# Nanobody variants against a Bacteroidales PIN-family toxin

The target was a PIN-family toxin component of a toxin-antitoxin system from Bacteroidales.

Target sequence: MRVYLDTNILAFLVGQDKGESISRDVMELLQDYEVVLLSSAVCFQELVHLVQIGKLRRPDCRDVGKAAAEALQVLEDYGIKMMPVSEKHIRRLVELPLYEDHRDPNDRLIIAQAICDRIPLVSSDQKFVRYGRYGLELIFNRR

Starting nanobody, numbered sequentially along the chain: DVQLVESGGGLVQPGGSLRLSCAASESIFRLFQMAWYRQGPGEQRELVAVISADGTTDYADSVKGRFTISRDNAKNMVYLLMSNLRPEDTAVYYCNRVRYSPWGQGTQVTVSS

Backbone model:
Amino acid sequence: MRVYLDTNILAFLVGQDKGESISRDVMELLQDYEVVLLSSAVCFQELVHLVQIGKLRRPDCRDVGKAAAEALQVLEDYGIKMMPVSEKHIRRLVELPLYEDHRDPNDRLIIAQAICDRIPLVSSDQKFVRYGRYGLELIFNRR
Amino acid sequence: DVQLVESGGGLVQPGGSLRLSCAASESIFRLFQMAWYRQGPGEQRELVAVISADGTTDYADSVKGRFTISRDNAKNMVYLLMSNLRPEDTAVYYCNRVRYSPWGQGTQVTVSS
């Protein structure tokens, strides 16, 4: 089984000071050697941004310029493959509705990519549930 | 080997109520959002309700306010409470996780006077 991990799951794996938690069910999924762990390049970009602006702290890192590279190394050590965004993902995004309370362009692109690639997305965001009507296979992380 | 078993359908008068049940295998159910679909005569299967593992729901506009999806994670069960039923709700109802290929046999709901 292949799964996409959203940015908050990546942040849990690399950070020490965060509000995100991983349920037992999702943790078992992350530790299953038969599961291929993937994440969108958009999620990786968001992660790097969070580290660089100081919203996601790396323990024992004295050089802010190196903290993002260390975060990427941690994700690589977990075996998480970065998946590129392509034209087909952008075209799928056109077909998604724009909800008044969910306008985040990165979230919508991550969702479109998961739908297009037919790969389940792991997320804690309850706003993603309604995209099931558009083919999103959501694995919900219960906090 | 049976992974999805729908039940609770029947013949009901307009304005009536029914409660559908779905037993699912743990491998289909445990991590995934589950949905109810329906397929009317000559129509494509459509998603009418979806529920995440934490109980967050969404509904098709045609059933919003009349249908309630729920799940029992301990029993791997999904339910659809249908109220104020209309003739256009007549269909075979299926449960599944979103975008899963194997389907159950479904359960027939017929709304007629």
């Amino acid at each position: 089984m292949r799964v996409y991990l959203d940015t908050n799951i990546l942040a849990f794996l690399v950070g020490q000071d965060k509000g995100e938690s991983i349920s037992r069910d999702v943790m078992e999924l992350l530790q299953d050697y038969e599961v291929v762990l993937l994440s969108s390049a958009v999620c990786f970009q968001e992660l790097v941004h969070l580290v660089q602006i100081g919203k996601l702290r790396r323990p024992d890192c004295r050089d802010v310029g190196k903290a993002a590279a260390e975060a990427l190394q941690v994700l690589e050590d977990y075996g998480i493959k970065m998946m590129p965004v392509s034209e087909k993902h952008i075209r799928r995004l056109v077909e998604l509705p724009l909800y008044e309370d969910h306008r985040d362009p990165n979230d919508r692109l991550i969702i479109a990519q998961a739908i297009c690639d037919r790969i389940p997305l792991v997320s804690s965001d309850q706003k993603f549930v309604r995209y099931g009507r558009y083919g999103l296979e959501l694995i919900f992380n219960r906090r | 080997d049976v992974q999805l078993v729908e039940s609770g359908g029947g013949l009901v008068q307009p304005g009536g109520s029914l409660r559908l049940s779905c037993a699912a295998s743990e491998s289909i159910f445990r991590l995934f959002q589950m949905a109810w679909y329906r397929q009317g005569p000559g129509e494509q299967r459509e998603l009418v309700a979806v529920i995440s593992a934490d109980g967050t729901t969404d509904y098709a506009d045609s059933v919003k306010g009349r249908f309630t999806i729920s799940r029992d994670n301990a029993k791997n069960m999904v339910y659809l409470l249908m109220s104020n039923l209309r003739p256009e709700d007549t269909a075979v109802y299926y449960c599944n996780r979103v975008r899963y290929s194997p389907w159950g046999q479904g359960t027939q709901v017929t709304v007629s006077s």

None of these binders was made or assayed, so every structure and binding effect described is a prediction.

## 1. A53→S

The binder's A53, in CDR2, only grazed the target's F140. Mutating it to serine was predicted to improve binding, and this variant became the parent. S53 made the same faint contact, which left the gain unexplained.

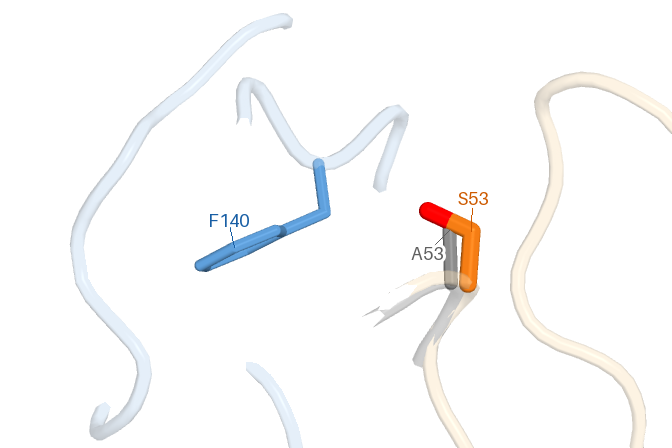
A53→S beside target F140, with the old side chain gray, the new one orange and target residues blue. Dashes in these pictures mark polar contacts in a single prediction; only those that persist from model to model count as bonds in the text.

## 2. V98→I

In CDR3, V98 lay against the target's G132 and G135. Predicted affinity was higher with isoleucine, which was carried forward.

I98 covered target G135, L136 and E137. Around E137, the binder's R97 gained a salt bridge and its F32 gained packing, while its R99 lost contact. The extra carbon probably helped a branched, nonpolar side chain fit this stretch of strand.

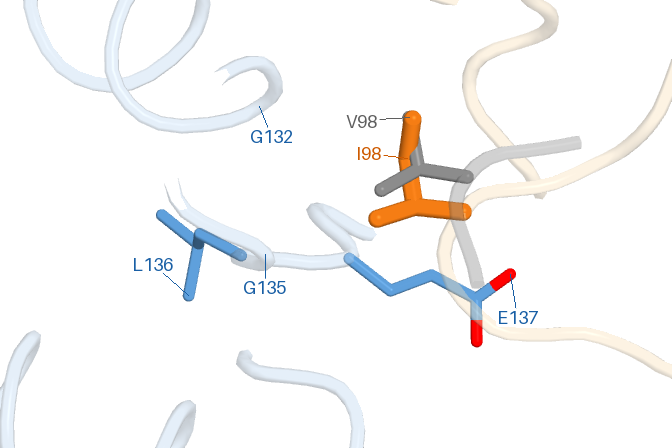
V98→I with target G132, G135, L136 and E137.

## 3. D54→E and I98→Q

The binder's D54, in CDR2, hydrogen-bonded to target Q126 and rested on F140, while its I98 covered target G135 to E137. Together, the mutations were predicted to impair binding severely, so the parent stayed.

No reliable bound arrangement emerged. Lengthening the acid or making position 98 polar could each have spoiled the fit.

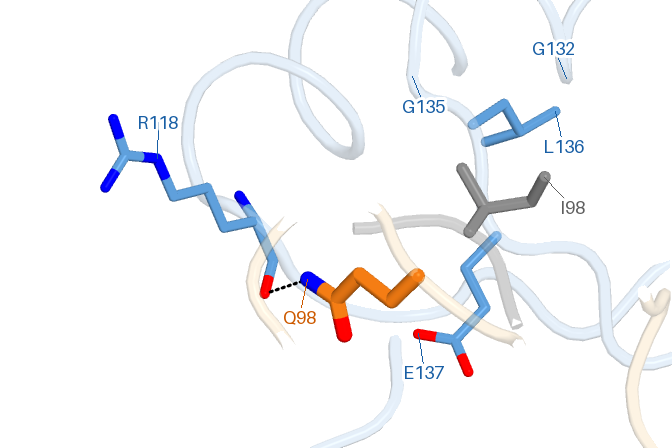
I98→Q with target R118, G132, G135, L136 and E137.

## 4. D54→V and Y59→W

Both sites were in CDR2, where D54 engaged the target's Q126 and F140, and Y59 brushed its R133. The variant had much lower predicted affinity and was dropped.

V54 packed against target F140 and R142, and W59 made a backbone hydrogen bond to target R133. Valine could not keep the bond to Q126, a plausible cost, although the tryptophan may have contributed.

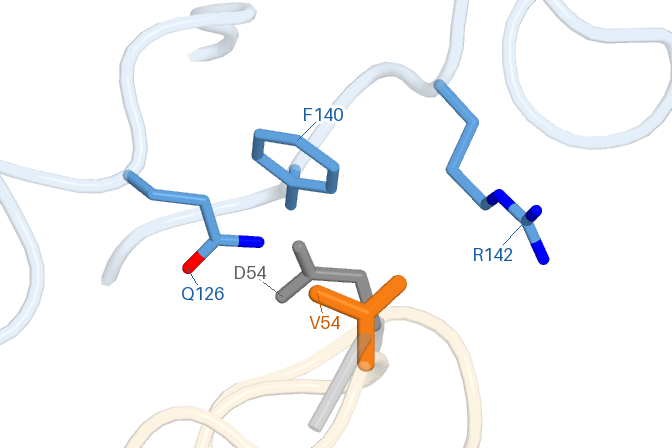
D54→V with target Q126, F140 and R142.

## 5. Q33→L and S52→A

Q33, in CDR1, hydrogen-bonded to the backbone of target L136 and met L138 through both packing and a backbone-to-backbone bond. S52, in CDR2, scarcely reached target V129. This pair was predicted to improve binding, and both mutations entered the parent.

L33 kept the backbone bond and packed on target V129 and L138, while A52 settled against target V129 and F140. The binder's L31 gained a backbone bond with F140, although its R30 lost a salt bridge to target E28. Nonpolar side chains probably suited this hydrophobic patch better, but neither mutation could be credited alone.

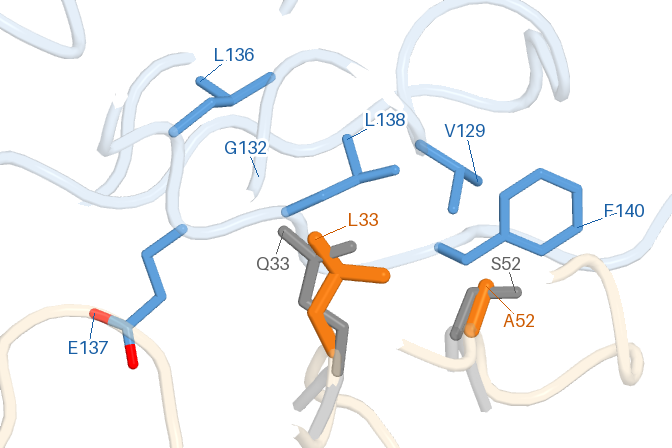
Q33→L and S52→A with target V129, G132, L136, E137, L138 and F140.

## 6. L33→S and Y100→R

The parent's L33 sat on target V129 and L138, whereas its Y100, in CDR3, had no persistent partner. Predicted affinity was lower for this variant, and the parent was retained.

S33 kept the backbone bond to L138 but lost the packing. R100 formed a salt bridge with target E137 and bonded to the backbone of target R118, close to that residue's positive charge. Lost hydrophobic contact, charge repulsion or both may have outweighed the new bonds.

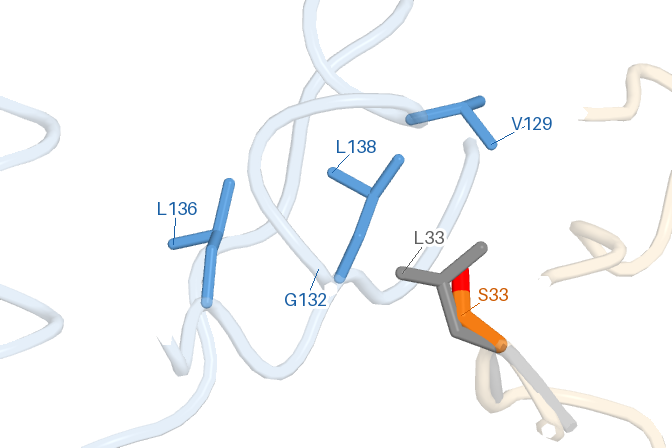
L33→S with target V129, G132, L136 and L138.

## 7. D54→M

In the parent, D54 bonded to target Q126 and packed against F140 and R142. Methionine was predicted to impair binding greatly and was not kept.

M54 found no lasting contact and the binder shifted, pulling its L47 off target R133 and its A52 off target F140. As a lone mutation, this suggested that the short, polar aspartate helped hold CDR2 in place.

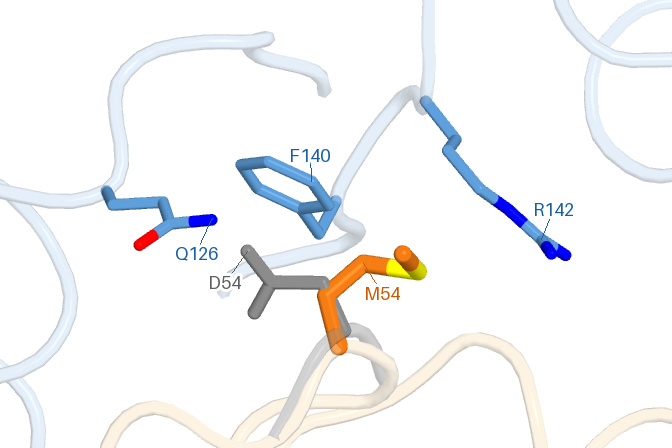
D54→M with target Q126, F140 and R142.

## 8. L31→F and T56→H

L31, in CDR1, touched target D25 and shared a backbone bond with F140. T56, in CDR2, hydrogen-bonded to target Q126 and packed on it and V129. With both replaced, predicted affinity was far lower, leaving the parent unchanged.

The binder moved, placing F31 against the target's R58 and E70 and leaving H56 without a stable partner. The salt bridge from binder R30 to target D25 also broke. Either ring may have been too bulky for the original arrangement.

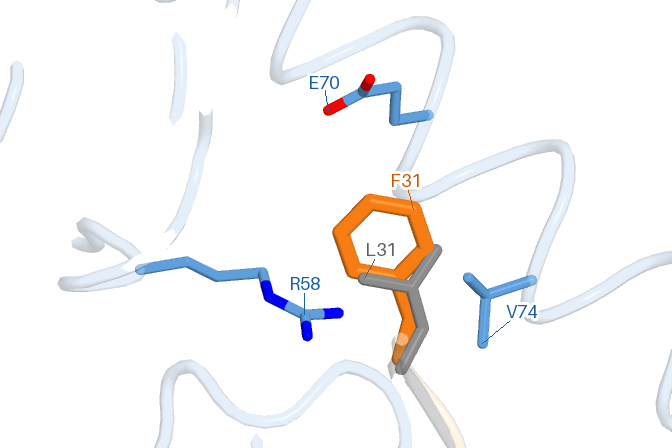
L31→F with target R58, E70 and V74, the old binder overlaid on the new pose.

## 9. I98→G

The binder's I98 lay along target G135, L136 and E137. Removing its side chain was predicted to impair binding sharply, so isoleucine remained.

G98 hardly reached E137, and the binder's R99 lost its bond to the backbone of target I115. New contacts, including a hydrogen bond from binder S101 to E137, evidently did not compensate. Glycine probably both removed packing and loosened CDR3.

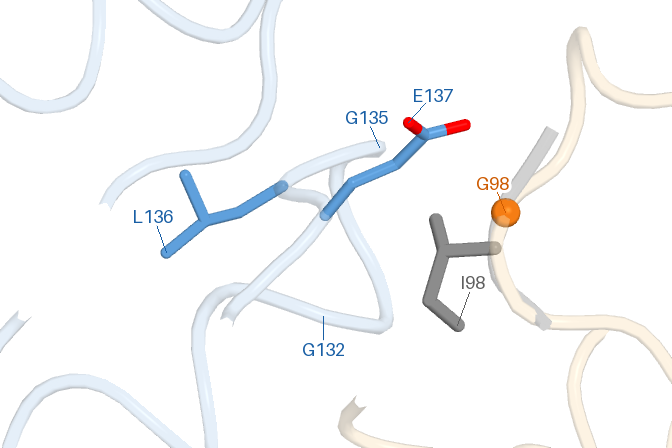
I98→G with target G132, G135, L136 and E137.

## 10. D58→H and R97→Y

D58, in CDR2, packed on target R130 and R133 and formed a salt bridge with the latter. R97, in CDR3, formed one with target E137. The double mutant's predicted affinity was much lower, and it was discarded.

It could not be docked with confidence. Trading two complementary charges for rings was a likely cause, though their separate costs remained unknown.

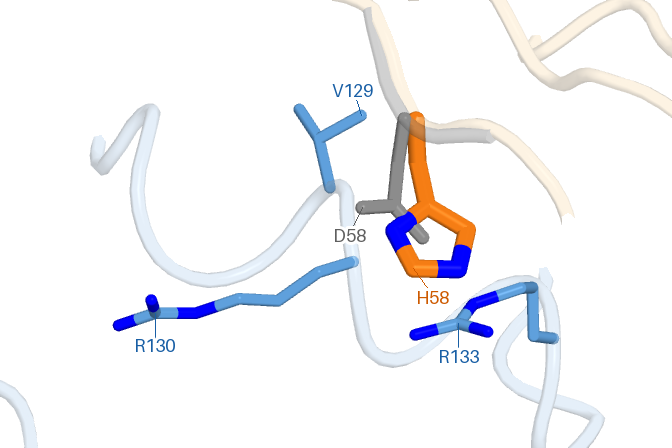
D58→H with target V129, R130 and R133, the variant overlaid on the parent's pose.

## 11. A52→G and T56→D

The binder's A52 packed on target V129 and F140, and its T56 contacted V129 and hydrogen-bonded to Q126. These mutations were predicted to impair binding heavily, and neither was adopted.

G52 only skimmed V129, while D56 kept the packing but not the hydrogen bond. The salt bridge from binder R97 to target E137 also disappeared. Losing alanine's methyl group or placing a charge beside the nonpolar V129 may have been responsible.

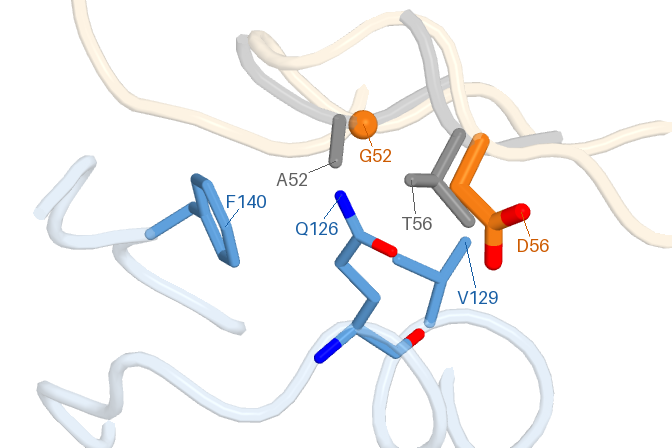
A52→G and T56→D with target Q126, V129 and F140.

## 12. L33→F

The parent's L33 nestled against target V129 and L138. Predicted affinity was far lower with phenylalanine, so leucine stayed.

The variant gave no dependable complex. Hydrophobicity alone was apparently insufficient, perhaps because the large, rigid ring did not fit where leucine had.

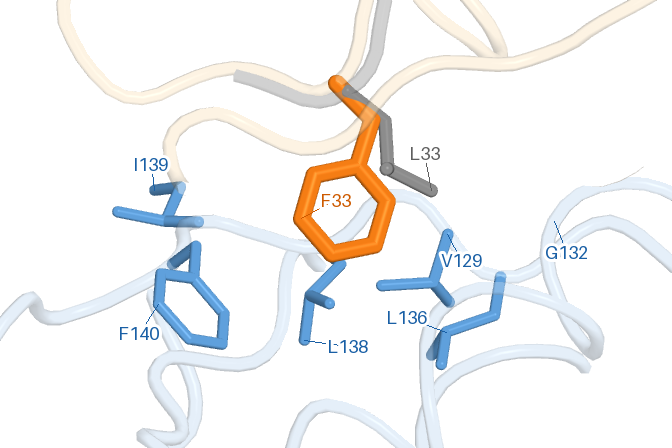
L33→F with target V129, G132, L136, L138, I139 and F140, the variant overlaid on the parent's pose.

## 13. I28→L and D54→P

I28, in CDR1, lightly touched the target's M1 and L29, while binder D54 engaged target Q126, F140 and R142. The combination was predicted to impair binding markedly and was set aside.

L28 made no consistent contact, P54 kept only F140, and binder A52 lost its packing there. Proline could not bond to Q126 and may have distorted the loop, though a cost from L28 was not excluded.

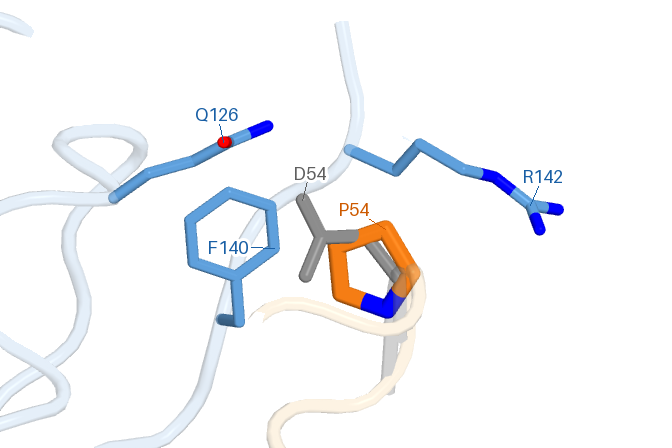
D54→P with target Q126, F140 and R142.

## 14. L33→N

The binder's L33 packed on target V129 and L138 and bonded to the L138 backbone. Asparagine gave much lower predicted affinity, and the parent stood.

N33 still packed on L138 but lost both V129 and the backbone bond, and the backbone bond between binder L31 and target F140 went too. Although close to leucine in shape, the polar amide probably suited this hydrophobic site poorly.

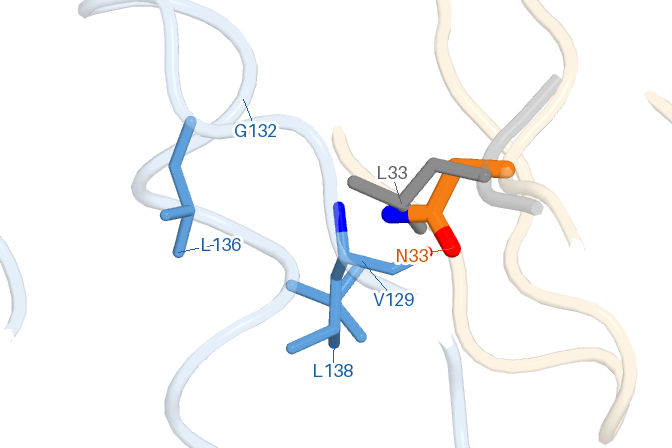
L33→N with target V129, G132, L136 and L138.

## 15. T56→H and I98→N

Here the binder's T56 contacted target Q126 and V129, and its I98 covered target G135 to E137. Changing both was predicted to impair binding severely, so neither mutation was carried forward.

No convincing binding mode was found. Both variants containing H56 had fared poorly, but each carried a second mutation, so histidine's own effect remained uncertain.

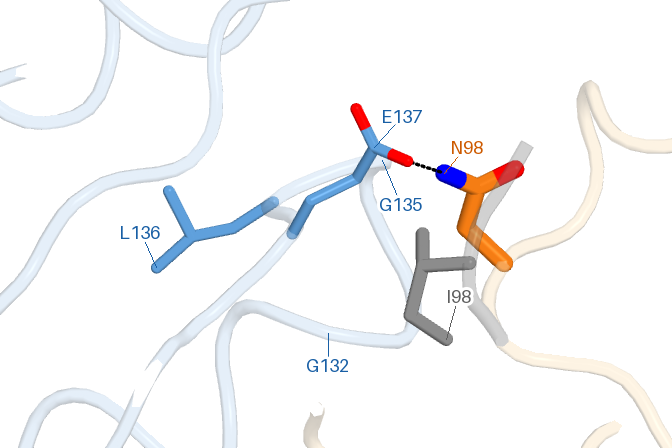
I98→N with target G132, G135, L136 and E137.

## 16. D54→Y

The parent's D54 combined a hydrogen bond to target Q126 with packing on F140 and R142. With tyrosine in its place, predicted affinity was far lower, and aspartate was kept.

Y54 packed on Q126 and F140 without making the hydrogen bond, and binder A52 again lost F140. As with methionine, extra bulk seemed a poor substitute for a short, well-placed polar group.

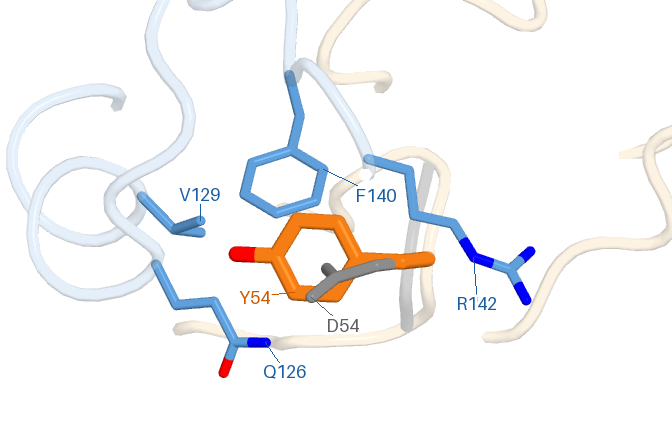
D54→Y with target Q126, V129, F140 and R142.

## 17. I98→T

In the parent, I98 spanned target G135, L136 and E137. Threonine was predicted to impair binding greatly and was not adopted.

T98 touched only E137. Farther away, binder A52 lost target F140 and binder T56 lost its bond to target Q126. Threonine branches as isoleucine does, so its smaller size and polar hydroxyl were the likely problems.

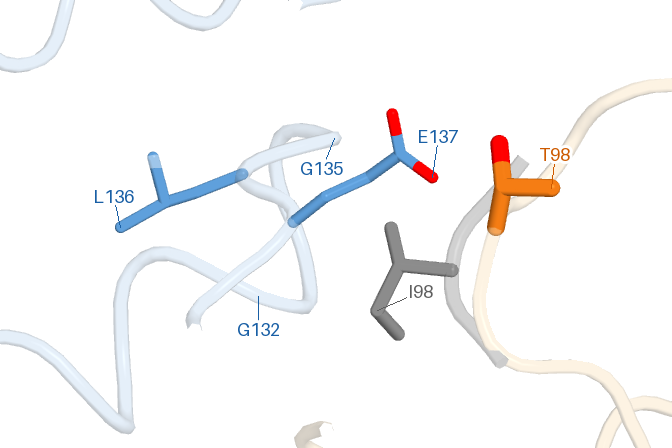
I98→T with target G132, G135, L136 and E137.

## 18. I98→N

This variant changed only the binder's I98, which packed along target G135 to E137. Its predicted affinity was much lower, and the parent was retained.

No trustworthy complex emerged, probably because the amide could not replace isoleucine's nonpolar packing. This mutation alone would therefore have been enough to explain variant 15.

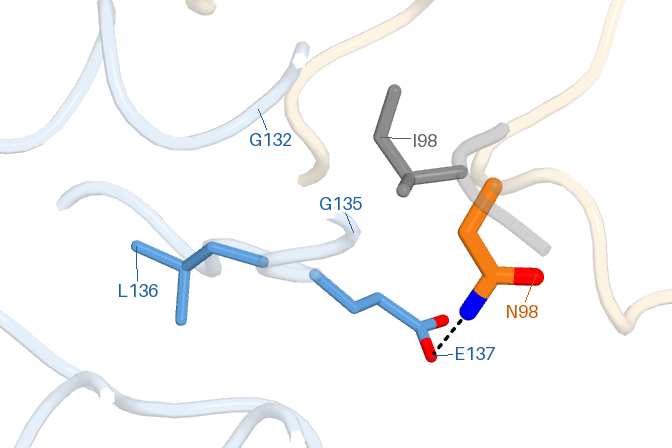
I98→N with target G132, G135, L136 and E137.

## The best design and what the target favored

The best design was variant 5, which combined Q33→L, S52→A, A53→S and V98→I. Its predicted affinity was far higher than the starting nanobody's, and its interface was modelled with moderate confidence.

Final sequence: DVQLVESGGGLVQPGGSLRLSCAASESIFRLFLMAWYRQGPGEQRELVAVIASDGTTDYADSVKGRFTISRDNAKNMVYLLMSNLRPEDTAVYYCNRIRYSPWGQGTQVTVSS

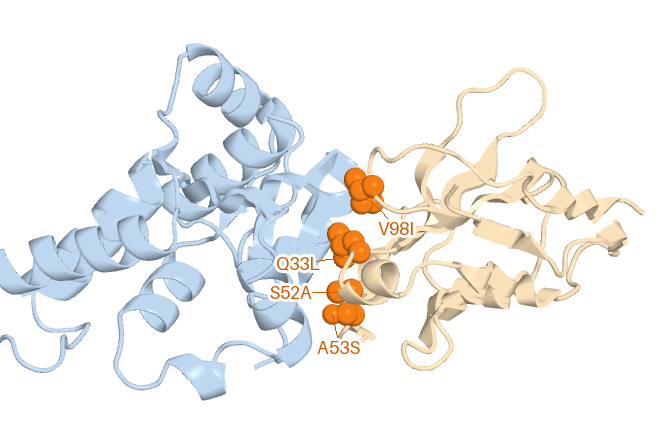
The final complex, with the target pale blue, the binder pale orange and the side chains that differ from the start as orange spheres.

The predictions favored a binder that lay along the target's G135 to F140 strand, with backbone bonds from binder L31 and L33 to target F140 and L138. Nonpolar side chains of the right size carried the center: leucine at 33 on target V129 and L138, alanine at 52 on V129 and F140, and isoleucine at 98 on G135 to E137. The binder's F32 added packing on target M1, P120, E137 and I139.

Around that center, the predictions favored short polar residues in CDR2. Binder D54 and T56 both bonded to target Q126, and S53 reached target R142 through a backbone bond in the final model. Salt bridges joined binder R30, D58 and R97 to target D25, R133 and E137, respectively, although none was tested in isolation.

The clearest changes to avoid were replacing the aspartate at binder position 54, placing glycine or a polar residue at 98, and placing a small polar residue or an aromatic ring at 33. Variants with new rings at 31, 56, 58 or 97 also had much lower predicted affinity, though those mutations were tried only in pairs.